Scientist: The target is pyridoxamine 5'-phosphate oxidase from Methanomicrobia, possibly just one domain of it.

Target sequence: MHVVQWHQVIITVKELPKKVQDLFNDDQAVKVLATQAKNGMLHAVPLGSLRALAPNTLIFANILAKETHANMEETLKRGGWVSALAIKGGEAYQVRCKAKTYMTSGPAYDRMSEVLKARGMTAAGVWLLEPIEVINQSPGPNAGKPM

Starting minibinder: DKILEKIQKKLVEAKDIVSEAMDLVREAMRKGKDKKKLEKILEKLQEIDNALFEAYFKVEDLMQ

Folding the sequences together gives this model.
Amino acid sequence: MHVVQWHQVIITVKELPKKVQDLFNDDQAVKVLATQAKNGMLHAVPLGSLRALAPNTLIFANILAKETHANMEETLKRGGWVSALAIKGGEAYQVRCKAKTYMTSGPAYDRMSEVLKARGMTAAGVWLLEPIEVINQSPGPNAGKPM
Amino acid sequence: DKILEKIQKKLVEAKDIVSEAMDLVREAMRKGKDKKKLEKILEKLQEIDNALFEAYFKVEDLMQ
Repeated sequence: MHVVQWHQVIITVKELPKKVQDLFNDDQAVKVLATQAKNGMLHAVPLGSLRALAPNTLIFANILAKETHANMEETLKRGGWVSALAIKGGEAYQVRCKAKTYMTSGPAYDRMSEVLKARGMTAAGVWLLEPIEVINQSPGPNAGKPM
Repeated sequence: DKILEKIQKKLVEAKDIVSEAMDLVREAMRKGKDKKKLEKILEKLQEIDNALFEAYFKVEDLMQ
């Protein structure tokens, strides 16, 4: 039994590796979110606002994505997961996430609003995601492996 | 600055603990516990998480 280490592993933050954070925060990277409807239908959409806001937090803005928003609400309700993907050149990383909260104000909303204002955009709100598992999807010997 | 990085690390750890508490509240709500009382608890946990994020960003601003 690993009482101390099990408790520390359970409590320890789930931090994205720096290179994964950098790729999600790279405006030249393609970022995609995969969600699932209540009936099981899969949905995938590019989201330019999908970024790493902190080592344990991904964020994206709800601007005009009604299906994504509905799927996020259902995912949050059932305690489910979504999948985020960032791609640029020979690097690709998948992050499996829990849906955490939707906010229309507050510090995370304000940070995303700053990014969006530079692009002439306004969000209805922001979704926060908690990374759980990172999968290397870069072509090569590590493709499909956990990071 | 190494101390500022350590502060941010601790704030990230605290946010993870709050997030786990929020997950448990949502699980209790899904199991049919008193939804109105649990929603109030969830609201308080969200306020705590916002405060942690605010502190995180203030530390980040000092590092720039």

How does the binder sit?

Colleague: Every structure and change in binding here is computed, not measured. Two binder helices meet the target. On the first, K9 pairs with target E15, V12 rests against target E15, P55 and N56, and S19, D23 and R26 engage target K100. On the second, F53 and F57 cover a largely nonpolar patch around target L53 and P107, and D61 pairs with target R111.

Scientist: What happens with E to L at position 20 and F to I at position 57?

Colleague: That variant comes out far behind the start in the prediction, with no reliable placement. Binder E20 only grazes target K14, whereas F57 lies against target L53, P107 and R111. Losing the ring may matter, but the substitutions are not separated.

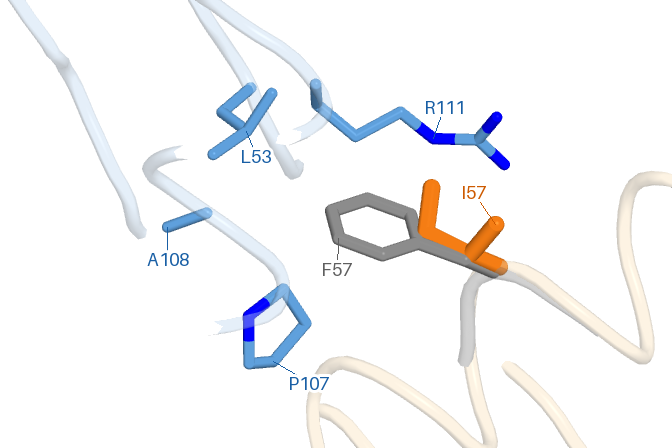
F to I at position 57, overlaid on the earlier pose near target L53, P107 and R111, with the old side chain gray, the new one orange and target residues blue. The close-ups each come from a single predicted structure, whose polar contacts are dashed; only those that persist from model to model count as bonds in the text.

Scientist: And S to T at position 19 with Q to L at position 46?

Colleague: It scores above the start and becomes the best design so far. Threonine keeps serine's hydrogen bond to target K100 and trades the one to E130 for close contact with both. Leucine gives up a hydrogen bond to target T101 but still leans on it. Binder D49 also replaces D23 as the salt-bridge partner of target K100. Added nonpolar contact may help, though neither substitution can take sole credit.

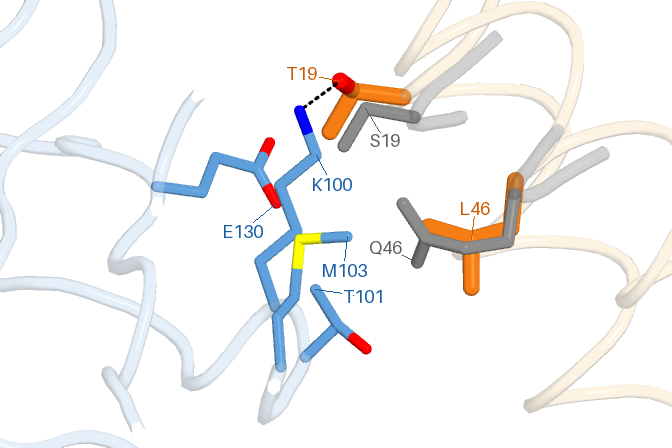
S to T at position 19 and Q to L at position 46, beside target K100, T101 and E130.

Scientist: From there, E to D at position 20, D to E at position 23 and R to K at position 26?

Colleague: The variant falls behind in the prediction. Binder D20 and E23 gain salt bridges to target K14 and K98, and K26 keeps arginine's contacts. However, both acids sit near target E130, and the binder loses contacts with target T101 and R111. Repulsion and those losses may outweigh the gains.

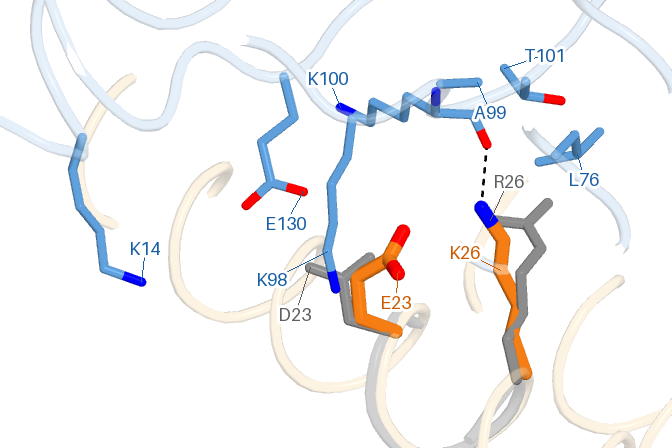
R to K at position 26 and D to E at position 23, near target L76, K98, K100 and E130.

Scientist: What about V to N at position 12, R to E at position 26 and F to A at position 57?

Colleague: This scores far below the best design so far, and its position on the target is uncertain. It alters the valine against target P55, the arginine bonded to the backbone of target K100 and the ring against target L53. Any of these could contribute.

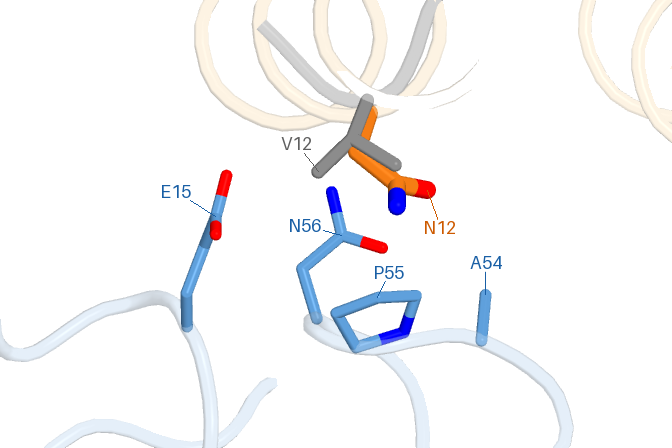
V to N at position 12, overlaid on the earlier pose near target E15, P55 and N56.

Scientist: Take K to Q at position 15, D to N at position 16 and V to T at position 59.

Colleague: That comes out ahead in the prediction, and all three carry forward into the new best design so far. Binder K15 sits near the like charge of target K100, while neutral Q15 hydrogen-bonds to target N56. N16 keeps aspartate's bond to target N56 and adds one to the backbone of target K14. Position 59 has no lasting contact either way. Less repulsion and better hydrogen bonding plausibly explain the combined gain.

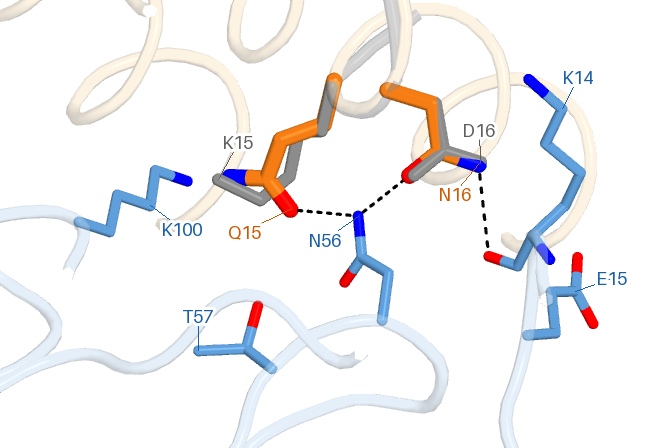
D to N at position 16 and K to Q at position 15, near target K14, N56 and K100.

Scientist: How about T to H at position 19, E to Y at position 20 and E to M at position 54?

Colleague: The prediction puts it far behind. Histidine still bonds to target K100 but loses contact with E130. Tyrosine reaches target I10, giving up the salt bridge that binder E20 now makes with target K14. Methionine hardly meets target P107, which glutamate rests against. The larger rings apparently do not repay these losses.

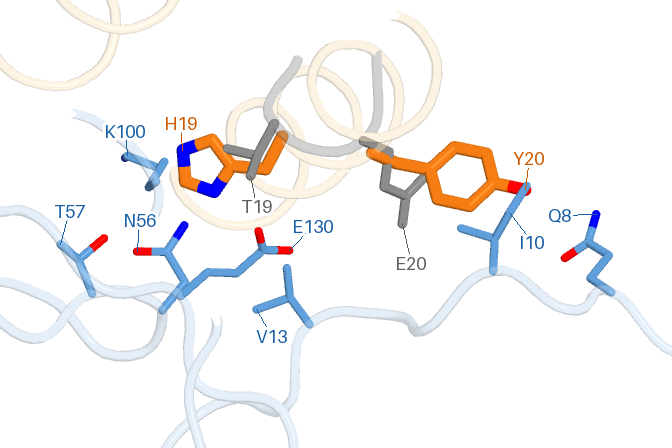
T to H at position 19 and E to Y at position 20, near target I10, V13 and K100.

Scientist: Suppose we have V to W at position 12 and F to L at position 53.

Colleague: It scores below the best design so far. Tryptophan keeps valine's neighbours, but the salt bridge from binder K9 to target E15 disappears. Leucine retains target L53 and P107 and gains A108, yet misses T57 and L128, suggesting a poorer fit than the ring.

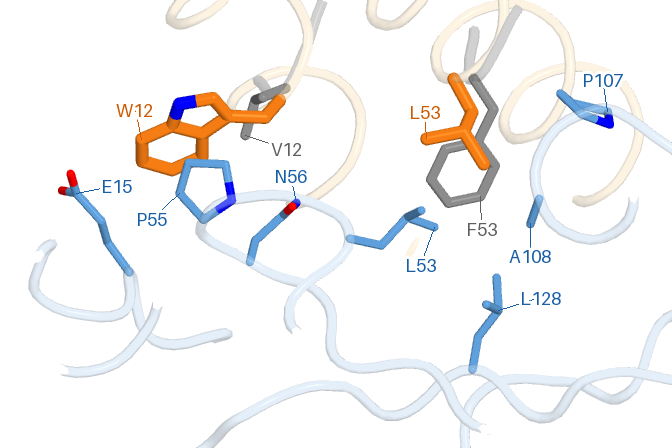
F to L at position 53 and V to W at position 12, near target L53, P55, P107 and L128.

Scientist: And R to I at position 26 with F to Y at position 53?

Colleague: This variant comes out behind in the prediction. Tyrosine keeps the ring's contacts and adds hydrogen bonds to target T57 and K100. Isoleucine, shorter than arginine and without a side-chain donor, loses target L76 and the K100 backbone. That may be the cost, so tyrosine's own effect is unclear.

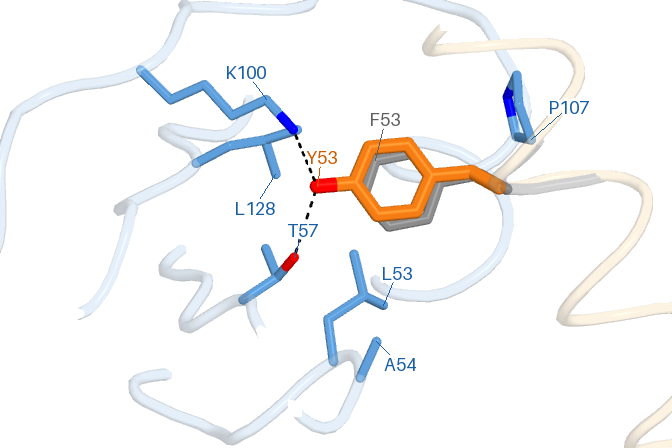
F to Y at position 53, among target L53, T57, K100, P107 and L128.

Scientist: What of F to L at position 53 with F to I at position 57?

Colleague: The pair scores below the best design so far. Leucine reaches only target L53, while isoleucine loses that residue and keeps target P107 and R111. The smaller side chains seem to cover the patch less fully than flat rings.

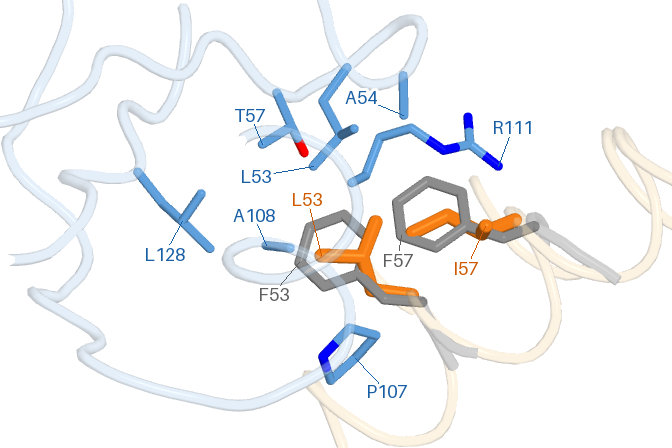
F to L at position 53 and F to I at position 57, near target L53, P107 and R111.

Scientist: Consider T to E at position 19, F to W at position 53 and D to Q at position 61.

Colleague: They come out far behind in the prediction. Glutamate pairs with target K100 but sits close to the negative E130. Tryptophan keeps the ring's contacts and adds target A54, while glutamine loses the salt bridge to target R111. The charge changes are plausible causes, though tryptophan's bulk cannot be excluded.

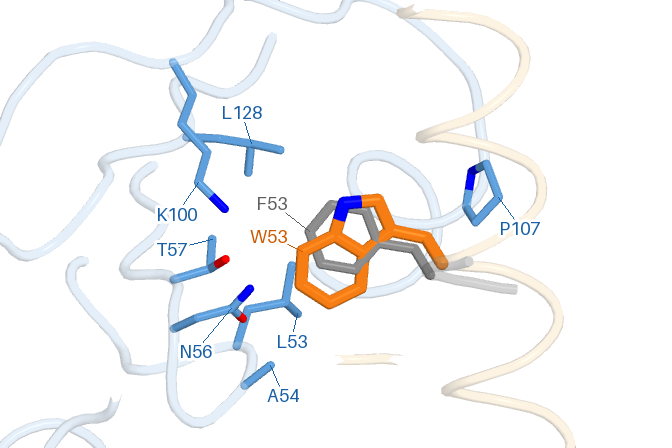
F to W at position 53, among target L53, A54, T57, P107 and L128.

Scientist: How does Q to P at position 15 with E to M at position 54 fare?

Colleague: Far below the best design so far is where it scores. Proline loses the hydrogen bond to target N56 and, lacking a backbone NH, may distort the first helix. Methionine again only brushes target P107.

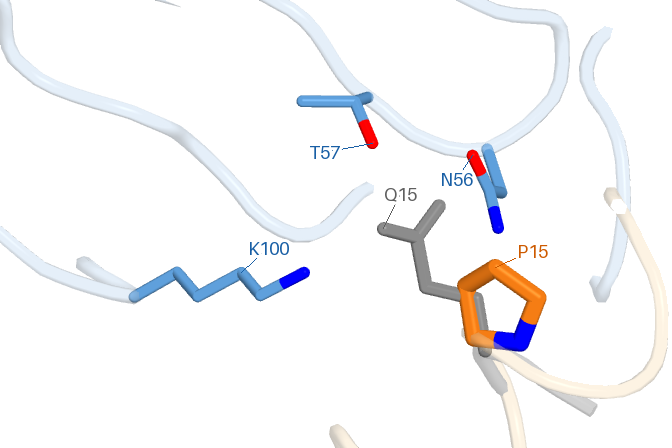
Q to P at position 15, near target N56, T57 and K100.

Scientist: And K to E at position 9 with F to E at position 57?

Colleague: In the prediction, it ends up far behind. Reversing the charge at position 9 removes the pairing with target E15. Binder E57 forms a salt bridge with target R111 but leaves target L53 and P107, probably a poor trade for nonpolar coverage.

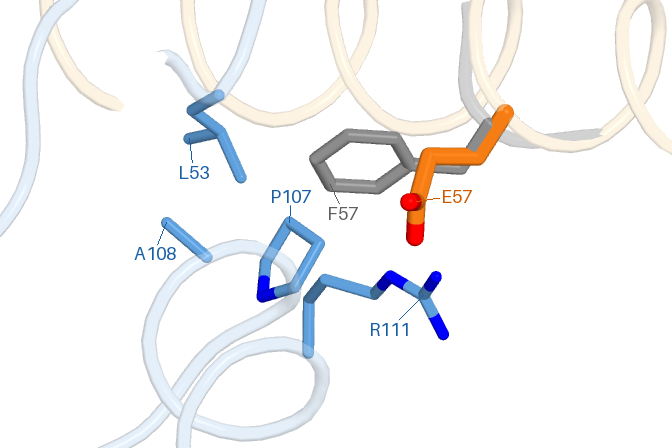
F to E at position 57, near target L53, P107 and R111.

Scientist: What about E to D at position 20, E to D at position 47 and F to A at position 53?

Colleague: That scores below the best design so far. Binder D20 keeps the bridge to target K14 but sits near target E130, and position 47 stays off the interface. Alanine just skims target P107 and loses L53, T57 and L128, likely leaving that patch underfilled.

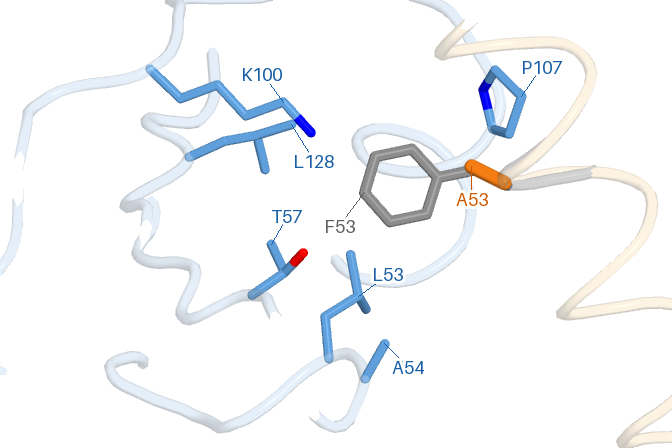
F to A at position 53, near target L53, T57, P107 and L128.

Scientist: Take M to Q at position 22, D to Y at position 23 and F to W at position 57.

Colleague: The variant comes out far behind in the prediction. Glutamine largely loses methionine's contact with target K100. Tyrosine still touches target K98 and bonds to E130, but the K98 salt bridge is gone, as is binder R26's bond to the target K100 backbone. Tryptophan keeps phenylalanine's partners, so the first helix may be the source of the loss.

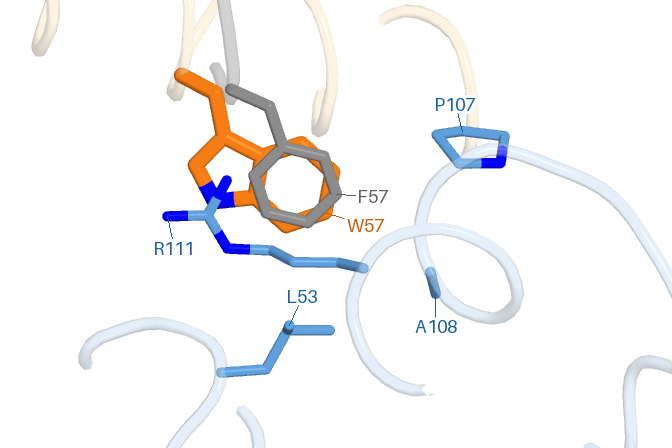
F to W at position 57, near target L53, P107 and R111.

Scientist: And K to E at position 6, E to K at position 43 and D to L at position 49?

Colleague: It scores below the best design so far. Positions 6 and 43 make no lasting target contact before or after. Leucine touches target K100 but cannot balance its charge as aspartate does, and binder K9 loses target E15. Those missing salt bridges may explain it.

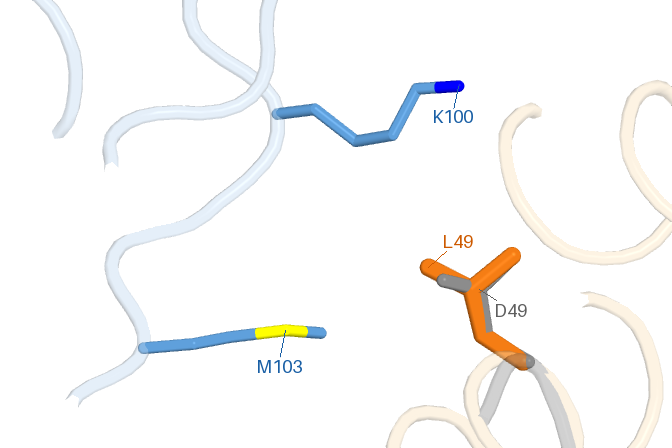
D to L at position 49, near target K100 and M103.

Scientist: What happens with T to E at position 19 and E to V at position 54?

Colleague: This lands far behind in the prediction. Valine keeps the contact with target P107, while glutamate again pairs with target K100 close to E130. That repulsion is a recurring suspect, though binder E20 also loses its bridge to target K14.

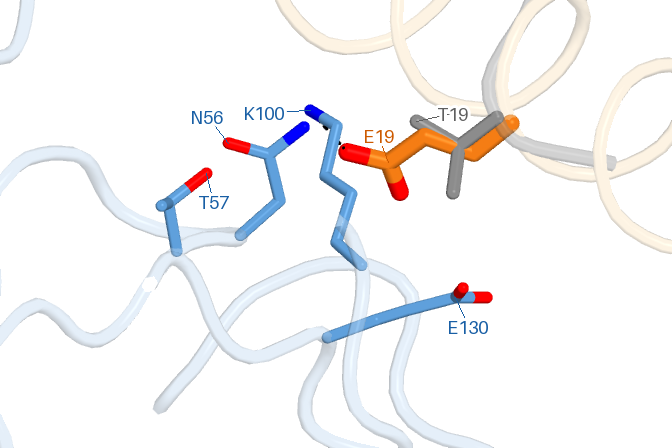
T to E at position 19, near target K100 and E130.

Scientist: How about K to L at position 9, V to A at position 12 and D to G at position 49?

Colleague: It scores far below the best design so far, with no dependable binding arrangement. The charges that pair with target E15 and K100 are gone, the side chain against target P55 shrinks, and glycine may loosen the second helix. Their shares cannot be separated.

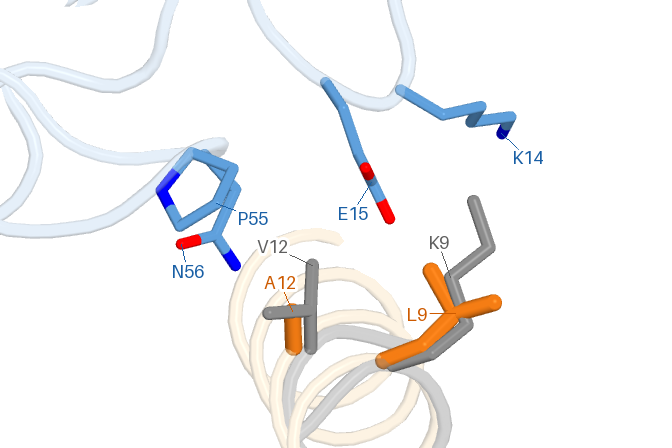
V to A at position 12 and K to L at position 9, overlaid on the earlier pose near target E15, P55 and N56.

Scientist: And F to Y at position 57 with E to V at position 60?

Colleague: That comes out far behind in the prediction. Tyrosine bonds to the backbone of target L53, but both it and binder F53 lose target P107. Valine drops glutamate's salt bridge to target R111. The new hydrogen bond apparently cannot compensate.

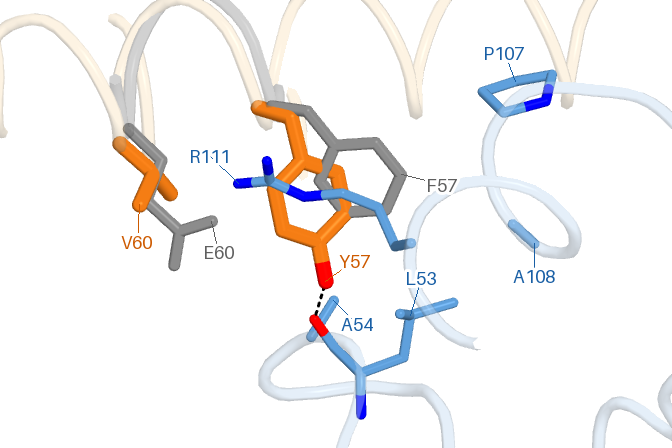
F to Y at position 57 and E to V at position 60, near target L53, P107 and R111.

Scientist: Which design is best overall?

Colleague: The one carrying Q15, N16, T19, L46 and T59. It scores far above the start, with a confidently predicted interface.

Final sequence: DKILEKIQKKLVEAQNIVTEAMDLVREAMRKGKDKKKLEKILEKLLEIDNALFEAYFKTEDLMQ

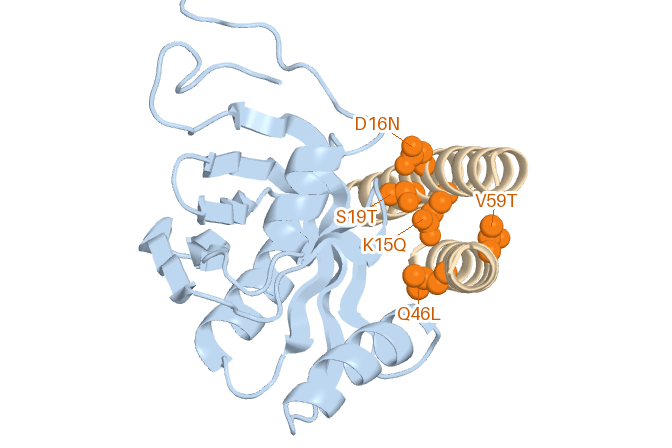
The final complex, with the target pale blue, the binder pale orange and side chains that differ from the start as orange spheres.

Scientist: What does this target want from a binder?

Colleague: The predictions favor phenylalanines at binder positions 53 and 57 over target L53 and P107, with V12 against target P55 and L46 against target T101. They favor neutral amides at 15 and 16 for target N56, and a small, neutral threonine at 19 beside target K100 and E130. Binder M22, R26 and D49 surround target K100 with nonpolar contact, a backbone hydrogen bond and an opposite charge. Other charges are matched too: binder K9 with target E15, E20 with target K14, D23 with target K98, and E60 and D61 with target R111.

Since substitutions come in groups, individual preferences remain inferences. The predictions argue against shrinking either phenylalanine, putting an acid at 19, placing proline or glycine within the helices, or giving up established salt bridges.